Scientist: The exposed strands at this site mix greasy side chains with arginine, lysine and glutamate, and a glycine-containing loop sits beside them. A binder has to cover the grease without stranding the charges. The target is a LexA family protein from Mitsuokella, and the binder is a nanobody.

Target: MISGKFFALRVCGHSMEPRIQEGDVVIVRRQNYVENGEIAIVLIDGEEATAKEVKESADGITLIGHNTAVYTPHFYSAQEVKNLPVQIIGRVVQSIRKF

Starting nanobody: QVQLQESGGGLVQAGGSLRLSCAASGTIFDLLILGWYRQAPGKERELVASITGFGNTYYADSVKGRFTISRDNAKNTVYLQMNSLKPEDTAVYYCAVGELVVTDGRKLKKYWGQGTQVTVSS

The two are predicted to dock like this:
């Protein structure tokens, strides 16, 4: 569902547990940036969307999962961000476990 | 089930243009990542371009500036406009669709069309 500034995505995976769990629906504000520490929807290599905490610097971005048992923080250099690409497509503002 | 039908391939001289179409049926089109892939003889299938239901696009470096992906939600159709074609663009082009979902890096199942041949002669 697209509502101008917001969209919803279903979650399939465990890297943001316990806060965001498999089967959740996240509500996402359309924007191409986030502040450090915010949870972004990130499209990687044109194929995969993931929800991760983002830490940006001049040297690149780091994607941080909240479930360290299944996801180790992954750094993408500024060159990788441009070339893969790694694209922030929105900021997670809410999660919903029930339809 | 999702069903995909590609069209628009053919033989064209270098520098020419083609527009590929992929009609999708049997699903909610807005929640899809739609992509065009190609496979040249003896090479692995590669992603050429993709588009989400929200307008986010991706292009492989080899086609940036020459190819444009677009979608028409009223017709449940995705297009690949291919301009300034080169012989190295010769391949079978496949439309593929996957659900736009949040993952933990795991690739989800894609549904594939049958492919359409694009041949670019020098």
């Amino acid at each position: 569902m697209i509502s101008g500034k917001f969209f919803a995505l279903r979650v399939c995976g465990h890297s943001m547990e316990p806060r965001i769990q498999e089967g959740d629906v996240v509500i996402v504000r359309r924007q191409n940036y986030v502040e450090n520490g915010e949870i972004a929807i990130v499209l990687i290599d044109g194929e995969e969307a993931t929800a991760k905490e983002v830490k940006e610097s001049a040297d690149g971005i780091t994607l941080i999962g909240h479930n360290t048992a299944v996801y180790t923080p992954h750094f993408y250099s500024a060159q990788e961000v441009k070339n893969l690409p790694v694209q922030i497509i929105g900021r997670v503002v809410q999660s919903i476990r029930k339809f | 089930q999702v069903q995909l039908q590609e069209s628009g391939g053919g033989l064209v001289q270098a520098g020419g243009s083609l527009r590929l179409s992929c009609a999708a049926s049997g699903t909610i089109f807005d929640l899809l990542i739609l992509g065009w892939y190609r496979q040249a003889p003896g090479k692995e299938r590669e992603l050429v371009a993709s588009i989400t239901g929200f307008g986010n696009t991706y292009y492989a470096d080899s086609v940036k500036g020459r190819f444009t992906i677009s979608r028409d939600n009223a017709k449940n159709t995705v297009y690949l406009q291919m301009n300034s074609l080169k012989p190295e663009d010769t391949a079978v082009y496949y439309c593929a669709v996957g659900e736009l979902v949040v993952t933990d890096g795991r690739k989800l199942k894609k549904y594939w069309g049958q492919g359409t041949q694009v041949t670019v002669s020098s």

Colleague: Every structure and every binding outcome we discuss is computed; nothing here has been measured. Numbering runs sequentially along each chain. At the start, the nanobody's third loop, CDR3, lies along the target's strands: binder Val102 pairs backbone to backbone with target Arg10 and Cys12, and binder Thr103 does so with Ala49. Binder Glu99 forms a salt bridge with target Arg10.

Scientist: The first design carries T57Q, in CDR2. Thr57 makes a backbone hydrogen bond to target Gln87. How would you categorise the substitution?

Colleague: Affinity-enhancing, by prediction, so T57Q joins the incumbent. Gln57 keeps the same backbone hydrogen bond and shows no new contact, so the contacts don't explain the gain.

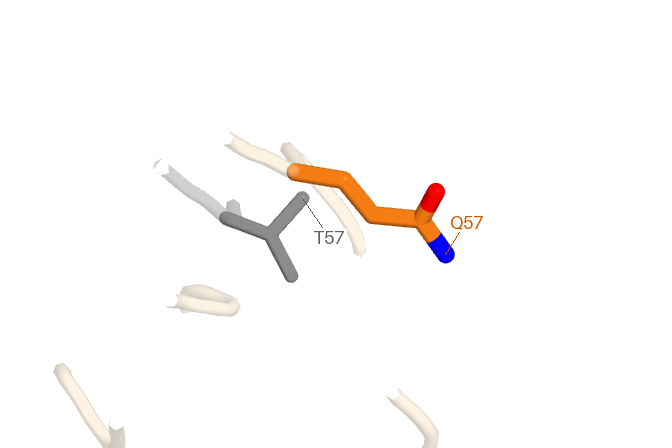
Close-up of T57Q, with the old side chain in gray and the new one in orange; no target residue is close enough to be drawn. These views use one predicted model apiece and draw its polar contacts as dashes; only those that persist from model to model count as bonds in the text.

Scientist: Next, N56F and D104G together. Asn56 packs against target Ile89. Asp104, in CDR3, rests on Gly13 and Ser15, with side-chain hydrogen bonds to Ser15 and to the backbone of His14 and Ser15. Which way does predicted binding move?

Colleague: Sharply downward, and the incumbent stays. The model settles on no reliable arrangement, so there are no new contacts to read. Glycine has no side chain to replace Asp104's hydrogen bonds, which probably hurts, but the pair can't be separated.

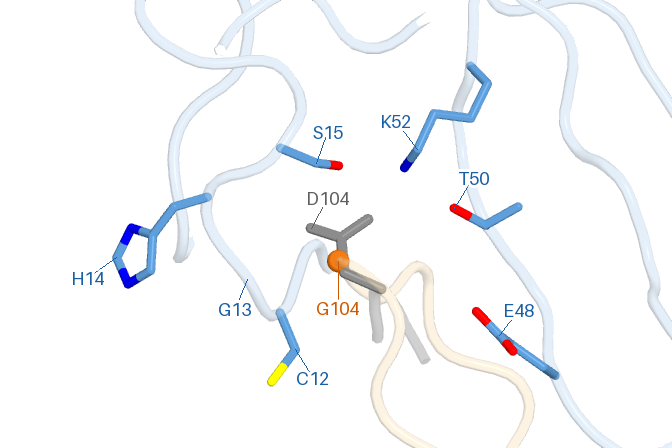
Close-up of D104G beside target residues Gly13, His14, Ser15 and Lys52.

Scientist: Then T52I with G55W, both in CDR2. Thr52 only grazes target Leu43, and Gly55 only grazes Arg30. What's the verdict?

Colleague: Favorable: stronger binding is predicted, and both substitutions are carried forward. Ile52 now packs on Ile89. Trp55 covers Phe7, Arg30 and Gln31, and hydrogen-bonds to Asn32 through its backbone and to the backbone of Ile89 through its side chain. The added hydrophobic surface likely helps, though the two arrived together.

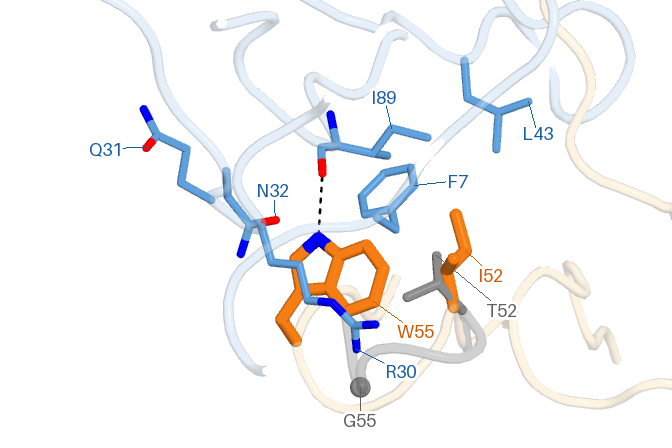
Close-up of T52I and G55W near target residues Phe7, Arg30, Leu43 and Ile89, with the old binder laid onto the new pose.

Scientist: On that incumbent, F54I comes with N56D. Phe54 brushes target Arg30, while Asn56 packs on Ile89 and hydrogen-bonds to Asn32 and Gln87. Which category?

Colleague: Strongly affinity-reducing, as modelled, so neither is kept. Ile54 has no lasting target contact, Asp56 only skims Ile89, and Trp55 loses its hydrogen bonds. Swapping a neutral amide for a negative charge may cost Asn56's bonds, but the two substitutions share the blame.

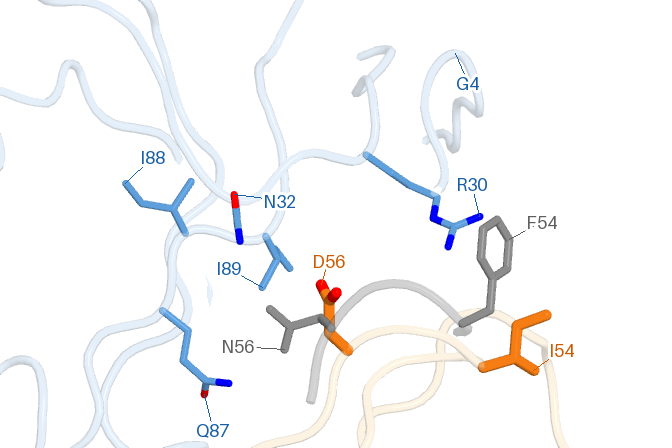
Close-up of F54I and N56D near target residues Arg30, Asn32, Gln87 and Ile89.

Scientist: Now L31V, in CDR1, plus V102S. Leu31 packs on target Phe7. Val102 packs on Leu9, Val11, Thr50 and Ala51 besides its strand pairing. Any direction?

Colleague: Downward, by a wide predicted margin; the incumbent holds. Val31 loses its grip on Phe7. Ser102 keeps the pairing and gains a side-chain hydrogen bond to the backbone of Ala51, but packs only on Leu9. Less hydrophobic cover at both positions is a plausible cause.

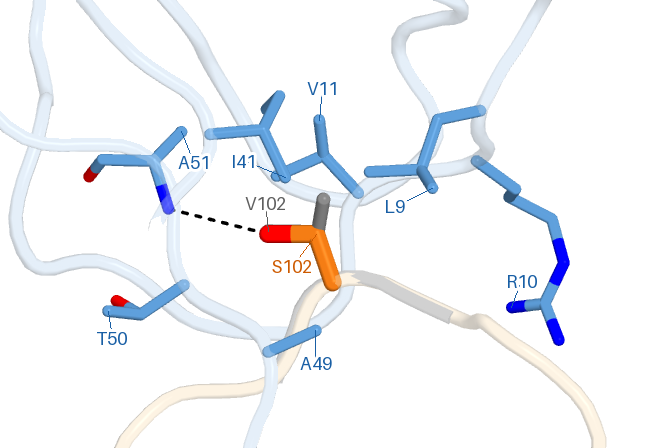
Close-up of V102S, from the design that also carries L31V, beside target residues Leu9, Val11, Thr50 and Ala51.

Scientist: So try V102S alone, with Leu31 left in place. Val102's contacts are the ones just described. What's the verdict?

Colleague: Unfavorable: much weaker binding is predicted, and Val102 stays. Ser102 retains the pairing, packs on Leu9 and Val11, and again bonds to the backbone of Ala51. In this setting the serine is costly by itself, perhaps because it buries less hydrophobic surface.

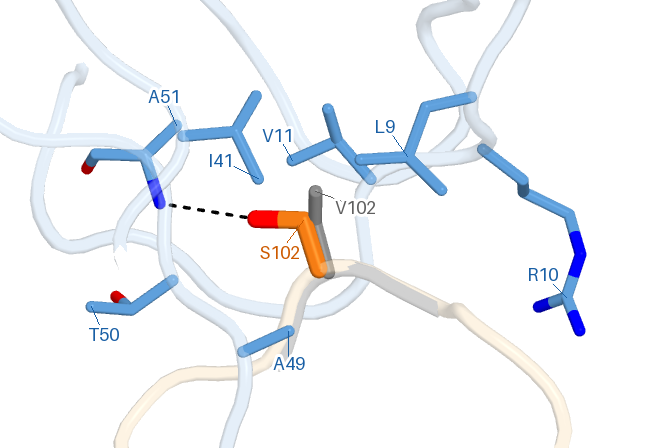
Close-up of V102S as a single substitution, beside target residues Leu9, Val11, Thr50 and Ala51.

Scientist: The next design has L31F and S50Y. Leu31 sits on target Phe7, and Ser50 scarcely meets Gln87. Category?

Colleague: Affinity-neutral, on the computed ranking, so the incumbent is unchanged. Tyr50 packs on Leu43, Gly46, Pro85 and Gln87, and hydrogen-bonds to Gln87. Phe31, however, finds no steady partner, and Trp55 loses several contacts. Those gains and losses may offset each other.

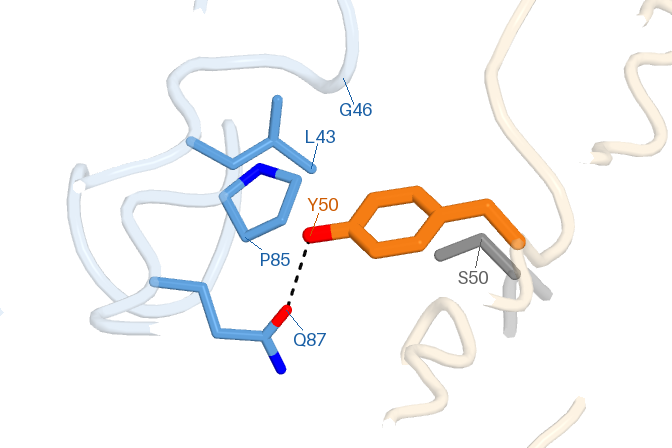
Close-up of S50Y beside target residues Leu43, Gly46, Pro85 and Gln87.

Scientist: V102S returns, this time with K109M. Val102 still has its pairing and its hydrophobic neighbors; Lys109 has no steady contact with the target. Which way?

Colleague: Upward, by prediction, and both become part of the incumbent. Ser102 makes the same contacts as when alone, and Met109 still doesn't touch the target. Nearby, binder Lys107 gains a salt bridge with target Glu47. Since V102S alone fares far worse on this same background, K109M makes the difference here, but the contacts don't show how.

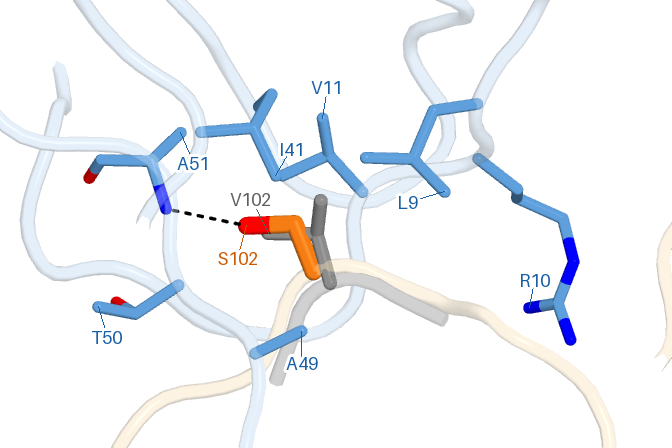
Close-up of V102S, from the design that also carries K109M, beside target residues Leu9, Val11, Thr50 and Ala51.

Scientist: That brings us to K107R. Lys107 holds the salt bridge with target Glu47. What's the binding verdict?

Colleague: Unfavorable: much weaker binding is expected, so Lys107 stays. Arg107 keeps the positive charge, bridges both Asp45 and Glu47, and packs on Glu47. On paper that's more contact, so the contacts don't account for the drop.

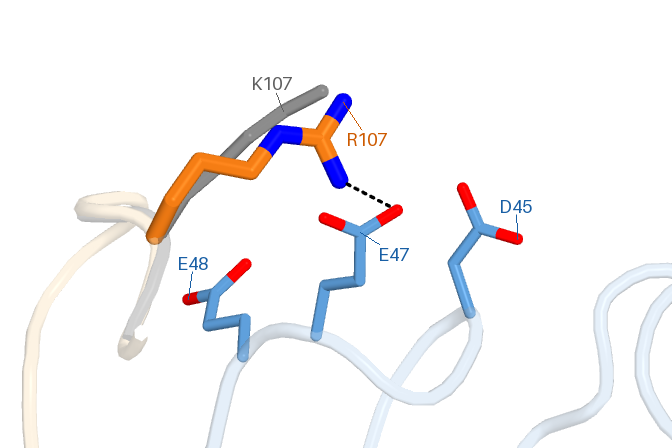
Close-up of K107R beside target residues Asp45, Glu47 and Glu48.

Scientist: Next is T103D. Thr103 pairs its backbone with target Ala49 and makes another backbone hydrogen bond to Thr50. How do you categorise it?

Colleague: Strongly affinity-reducing, in the model; Thr103 is retained. The whole pose shifts. Asp103 instead packs on Gly13 and bonds to the backbone of His14 and Ser15, while the pairing with Ala49 disappears. Losing that strand pairing is the likeliest cost.

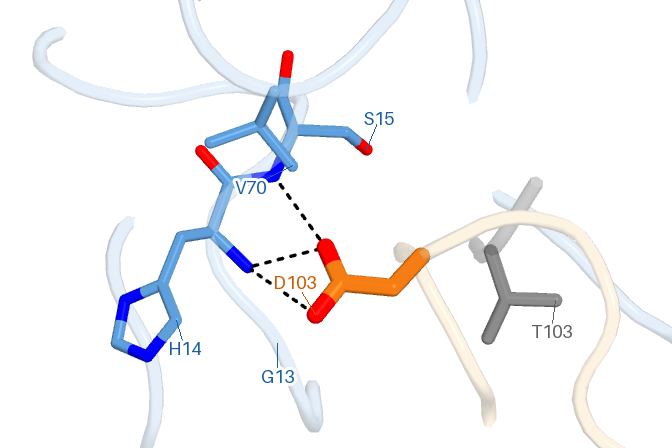
Close-up of T103D near target residues Gly13, His14 and Ser15, with the old binder laid onto the new pose.

Scientist: W55G would restore the original glycine. Trp55 currently packs on target Phe7 and Arg30. Does predicted binding move?

Colleague: Upward, so Gly55 is back in the incumbent. It touches nothing steadily, but elsewhere binder Tyr37 hydrogen-bonds to Glu47, Leu47 packs on Glu47, and Ser50 bonds to the backbone of Gly46. Perhaps losing the bulky ring lets those neighbors settle. Trp55 came in with T52I, so its own earlier contribution was never isolated.

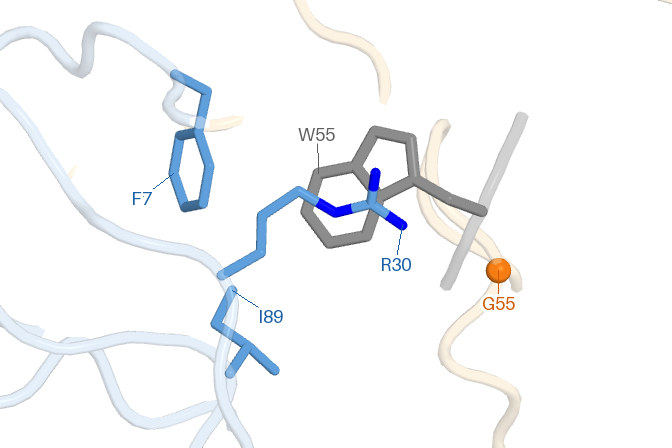
Close-up of W55G beside target residues Phe7, Arg30 and Ile89.

Scientist: I52T also restores a starting residue, and it's joined by Y58S. Ile52 packs on target Leu43 and Ile89; Tyr58 packs on Asp45, Gly46 and Pro85. The verdict?

Colleague: Favorable: stronger binding is predicted, and both are adopted. Thr52 merely grazes Leu43 and Ser58 keeps only Pro85, while binder Lys64 gains a hydrogen bond to the backbone of Asn83 and Leu31 reaches Leu9. The contacts lost look as substantial as those gained, so the reason stays open, as does the split between the two.

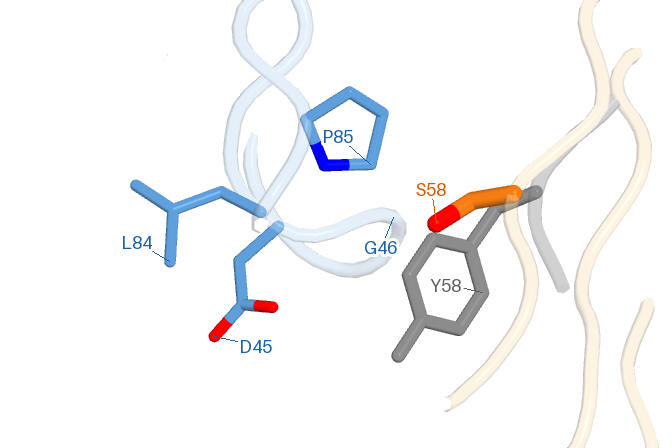
Close-up of Y58S beside target residues Asp45, Gly46, Leu84 and Pro85.

Scientist: Now L100W with S102N. Leu100 lightly touches target Leu9, Ala49 and Ile89. Ser102 pairs with Arg10 and Cys12, packs on Val11 and Thr50, and bonds to the backbone of Ala51. Category?

Colleague: Strongly affinity-reducing, by prediction, and the incumbent stands. No dependable pose emerges, so the new side chains can't be interpreted. Both are larger than what they replace, and crowding is one possibility.

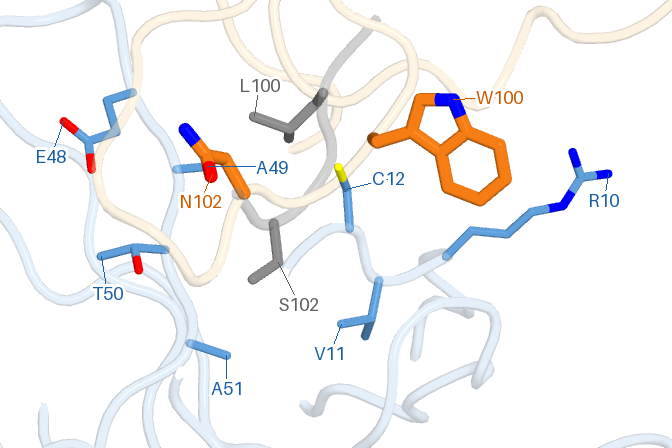
Close-up of L100W and S102N near target residues Arg10, Val11, Cys12, Ala49 and Ala51.

Scientist: What about S102V, undoing the earlier serine? Ser102's contacts are as just listed. Which direction?

Colleague: Downward, plainly though not drastically, in the predictions; Ser102 stays. Val102 keeps the pairing and adds packing on Leu9 and Ala51, but gives up the side-chain bond to Ala51's backbone. That loss may matter, yet serine made the same bond when it scored poorly alone, so the bond can't be the whole story.

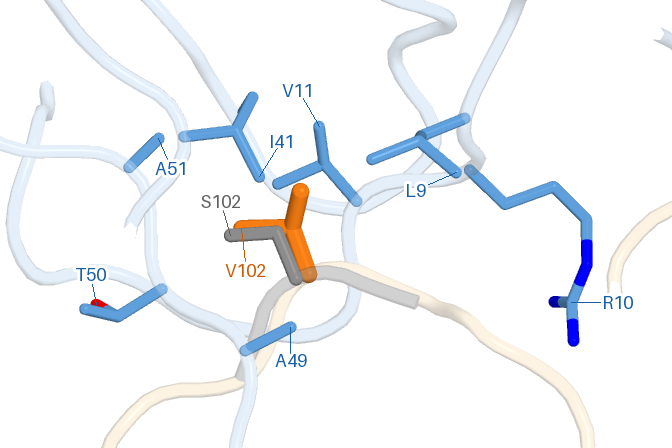
Close-up of S102V beside target residues Leu9, Val11, Thr50 and Ala51.

Scientist: Further along CDR3, L108Y. Leu108 pairs its backbone with target Glu47 and packs on Glu47, Glu48 and Ala49. Verdict?

Colleague: Unfavorable: far weaker binding is predicted, and Leu108 remains. Tyr108 only skims those three residues, and the backbone pairing is gone. The larger aromatic side chain probably doesn't fit where leucine does.

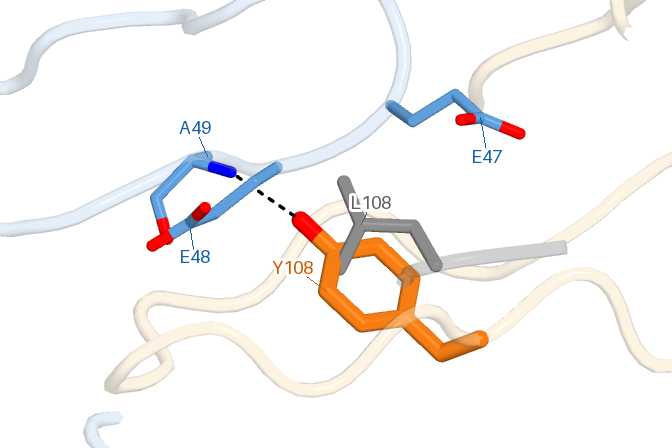
Close-up of L108Y beside target residues Glu47, Glu48 and Ala49.

Scientist: L31E and L100V come together. Leu31 packs on target Phe7 and Leu9; Leu100 has its light touches on Leu9, Ala49 and Ile89. How would you class them?

Colleague: Strongly affinity-reducing, as computed, so both leucines stay. Glu31 holds on to Phe7 but loses Leu9, and Val100 touches the same residues as before. A negative charge among hydrophobic side chains is a likely penalty, though valine's share is unknown.

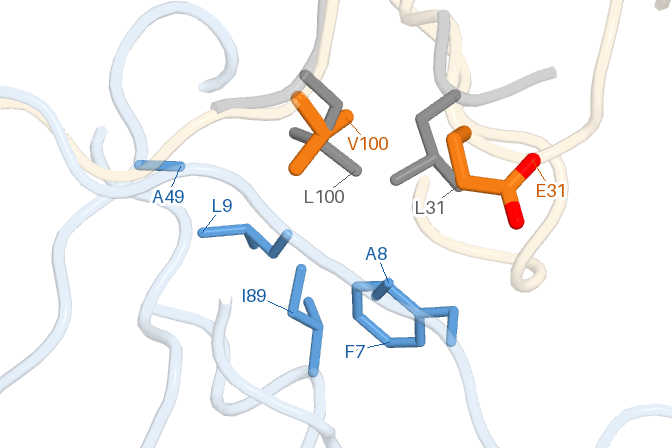
Close-up of L31E and L100V near target residues Phe7, Leu9, Ala49 and Ile89.

Scientist: L31F again, now with S58T. Leu31 covers target Phe7 and Leu9, and Ser58 packs on Pro85. Any movement?

Colleague: Downward, to a plain but not large degree, by prediction; the incumbent is unchanged. Phe31 shifts to Ala8. Thr58 adds Gly46 and a hydrogen bond to Gln87, but Lys64 loses its bond to Asn83. Phe31's lost packing on Phe7 and Leu9 may outweigh threonine's gains.

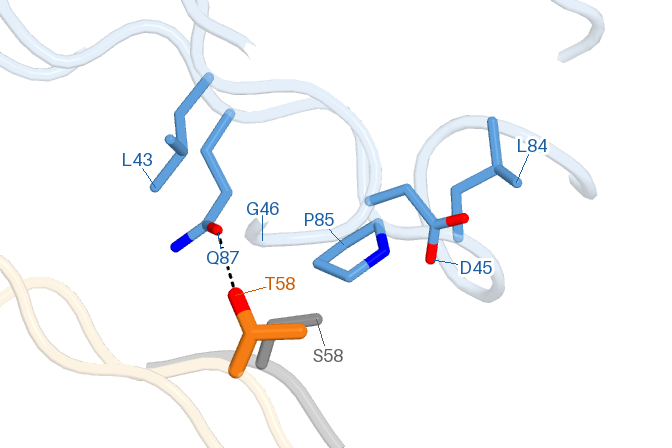
Close-up of S58T beside target residues Gly46, Pro85 and Gln87.

Scientist: Back to Leu108, with L108R. The leucine still has its pairing with target Glu47 and its packing on Glu47, Glu48 and Ala49. What's the verdict?

Colleague: Unfavorable: much weaker binding is expected, and leucine stays. Despite the acidic neighbors, Arg108 makes no steady target contact. As with tyrosine, the pairing and packing are lost, so opposite charge alone doesn't seem to rescue this position.

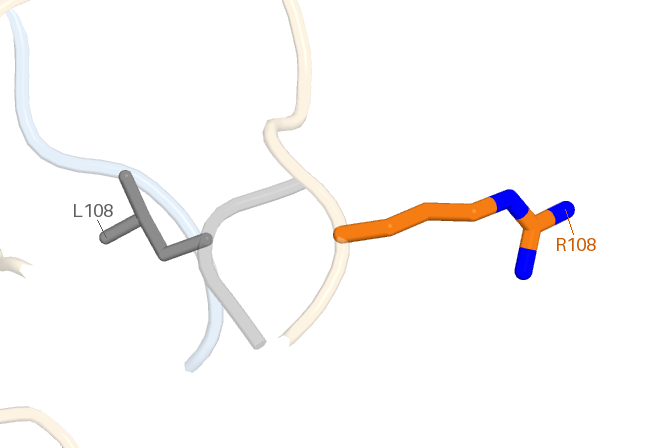
Close-up of L108R, with the old binder laid onto the new pose; no target residue is close enough to be drawn.

Scientist: Last, S102N by itself. Ser102 has its pairing, its packing on target Val11 and Thr50, and its bond to Ala51's backbone. Category?

Colleague: Strongly affinity-reducing, by prediction, so Ser102 is kept. Asn102 preserves the pairing and packing but not the bond to Ala51. Its larger polar side chain apparently can't stand in for serine.

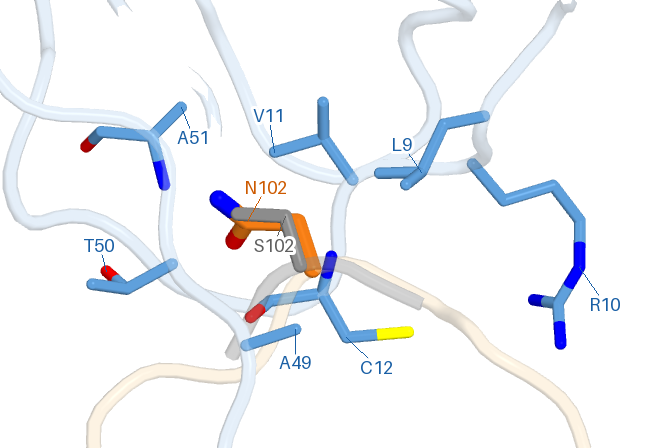
Close-up of S102N beside target residues Arg10, Val11, Cys12 and Ala51.

Scientist: Which design does that leave as the overall best?

Colleague: The one formed when I52T and Y58S were adopted. It differs from the start by T57Q, Y58S, V102S and K109M, and is predicted to bind far better than the starting nanobody.

Final nanobody: QVQLQESGGGLVQAGGSLRLSCAASGTIFDLLILGWYRQAPGKERELVASITGFGNQSYADSVKGRFTISRDNAKNTVYLQMNSLKPEDTAVYYCAVGELVSTDGRKLMKYWGQGTQVTVSS

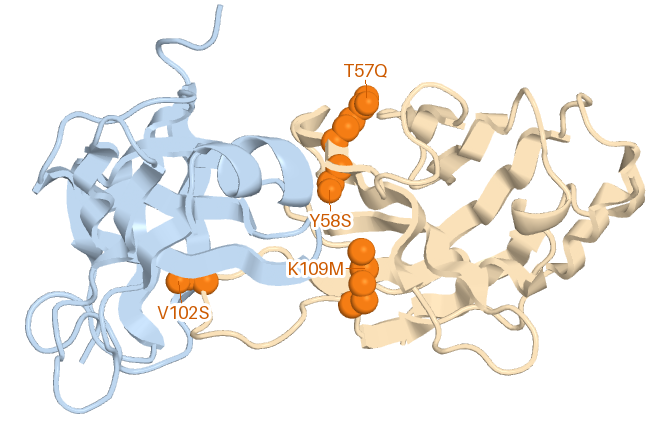
The whole final complex, with the target in pale blue, the binder in pale orange, and the side chains that differ from the start as orange spheres.

Scientist: So what does this target want from a binder?

Colleague: The predictions favor a CDR3 that pairs with the target's strands. Position 102 pairs with Arg10 and Cys12, and there they favor a small serine, but only alongside Met109; valine and asparagine both rank lower in the later background. Position 103 pairs with Ala49, and threonine is preferred to aspartate. Position 108 pairs with Glu47 and wants leucine, with tyrosine and arginine both to be avoided.

Charge needs precise placement. Lys107 meets Glu47, and even arginine is predicted to be a poor substitute. Asp104 serves the Gly13 to Ser15 loop and Lys52; losing it looks risky, though glycine was tried only alongside N56F. Glu99 meets Arg10 and was never varied.

Around the hydrophobic patch, Leu31 suits Phe7 and Leu9. None of its replacements improves the prediction, but each came with a partner. The same doubt covers Phe54, Asn56 and Leu100, where keeping the original residue is the cautious choice. In CDR2, the predictions favor Gln57 and, in the final background, glycine at 55. Thr52 and Ser58 are favored as a pair. More contact isn't reliably better here: several substitutions that add contacts are predicted to weaken binding.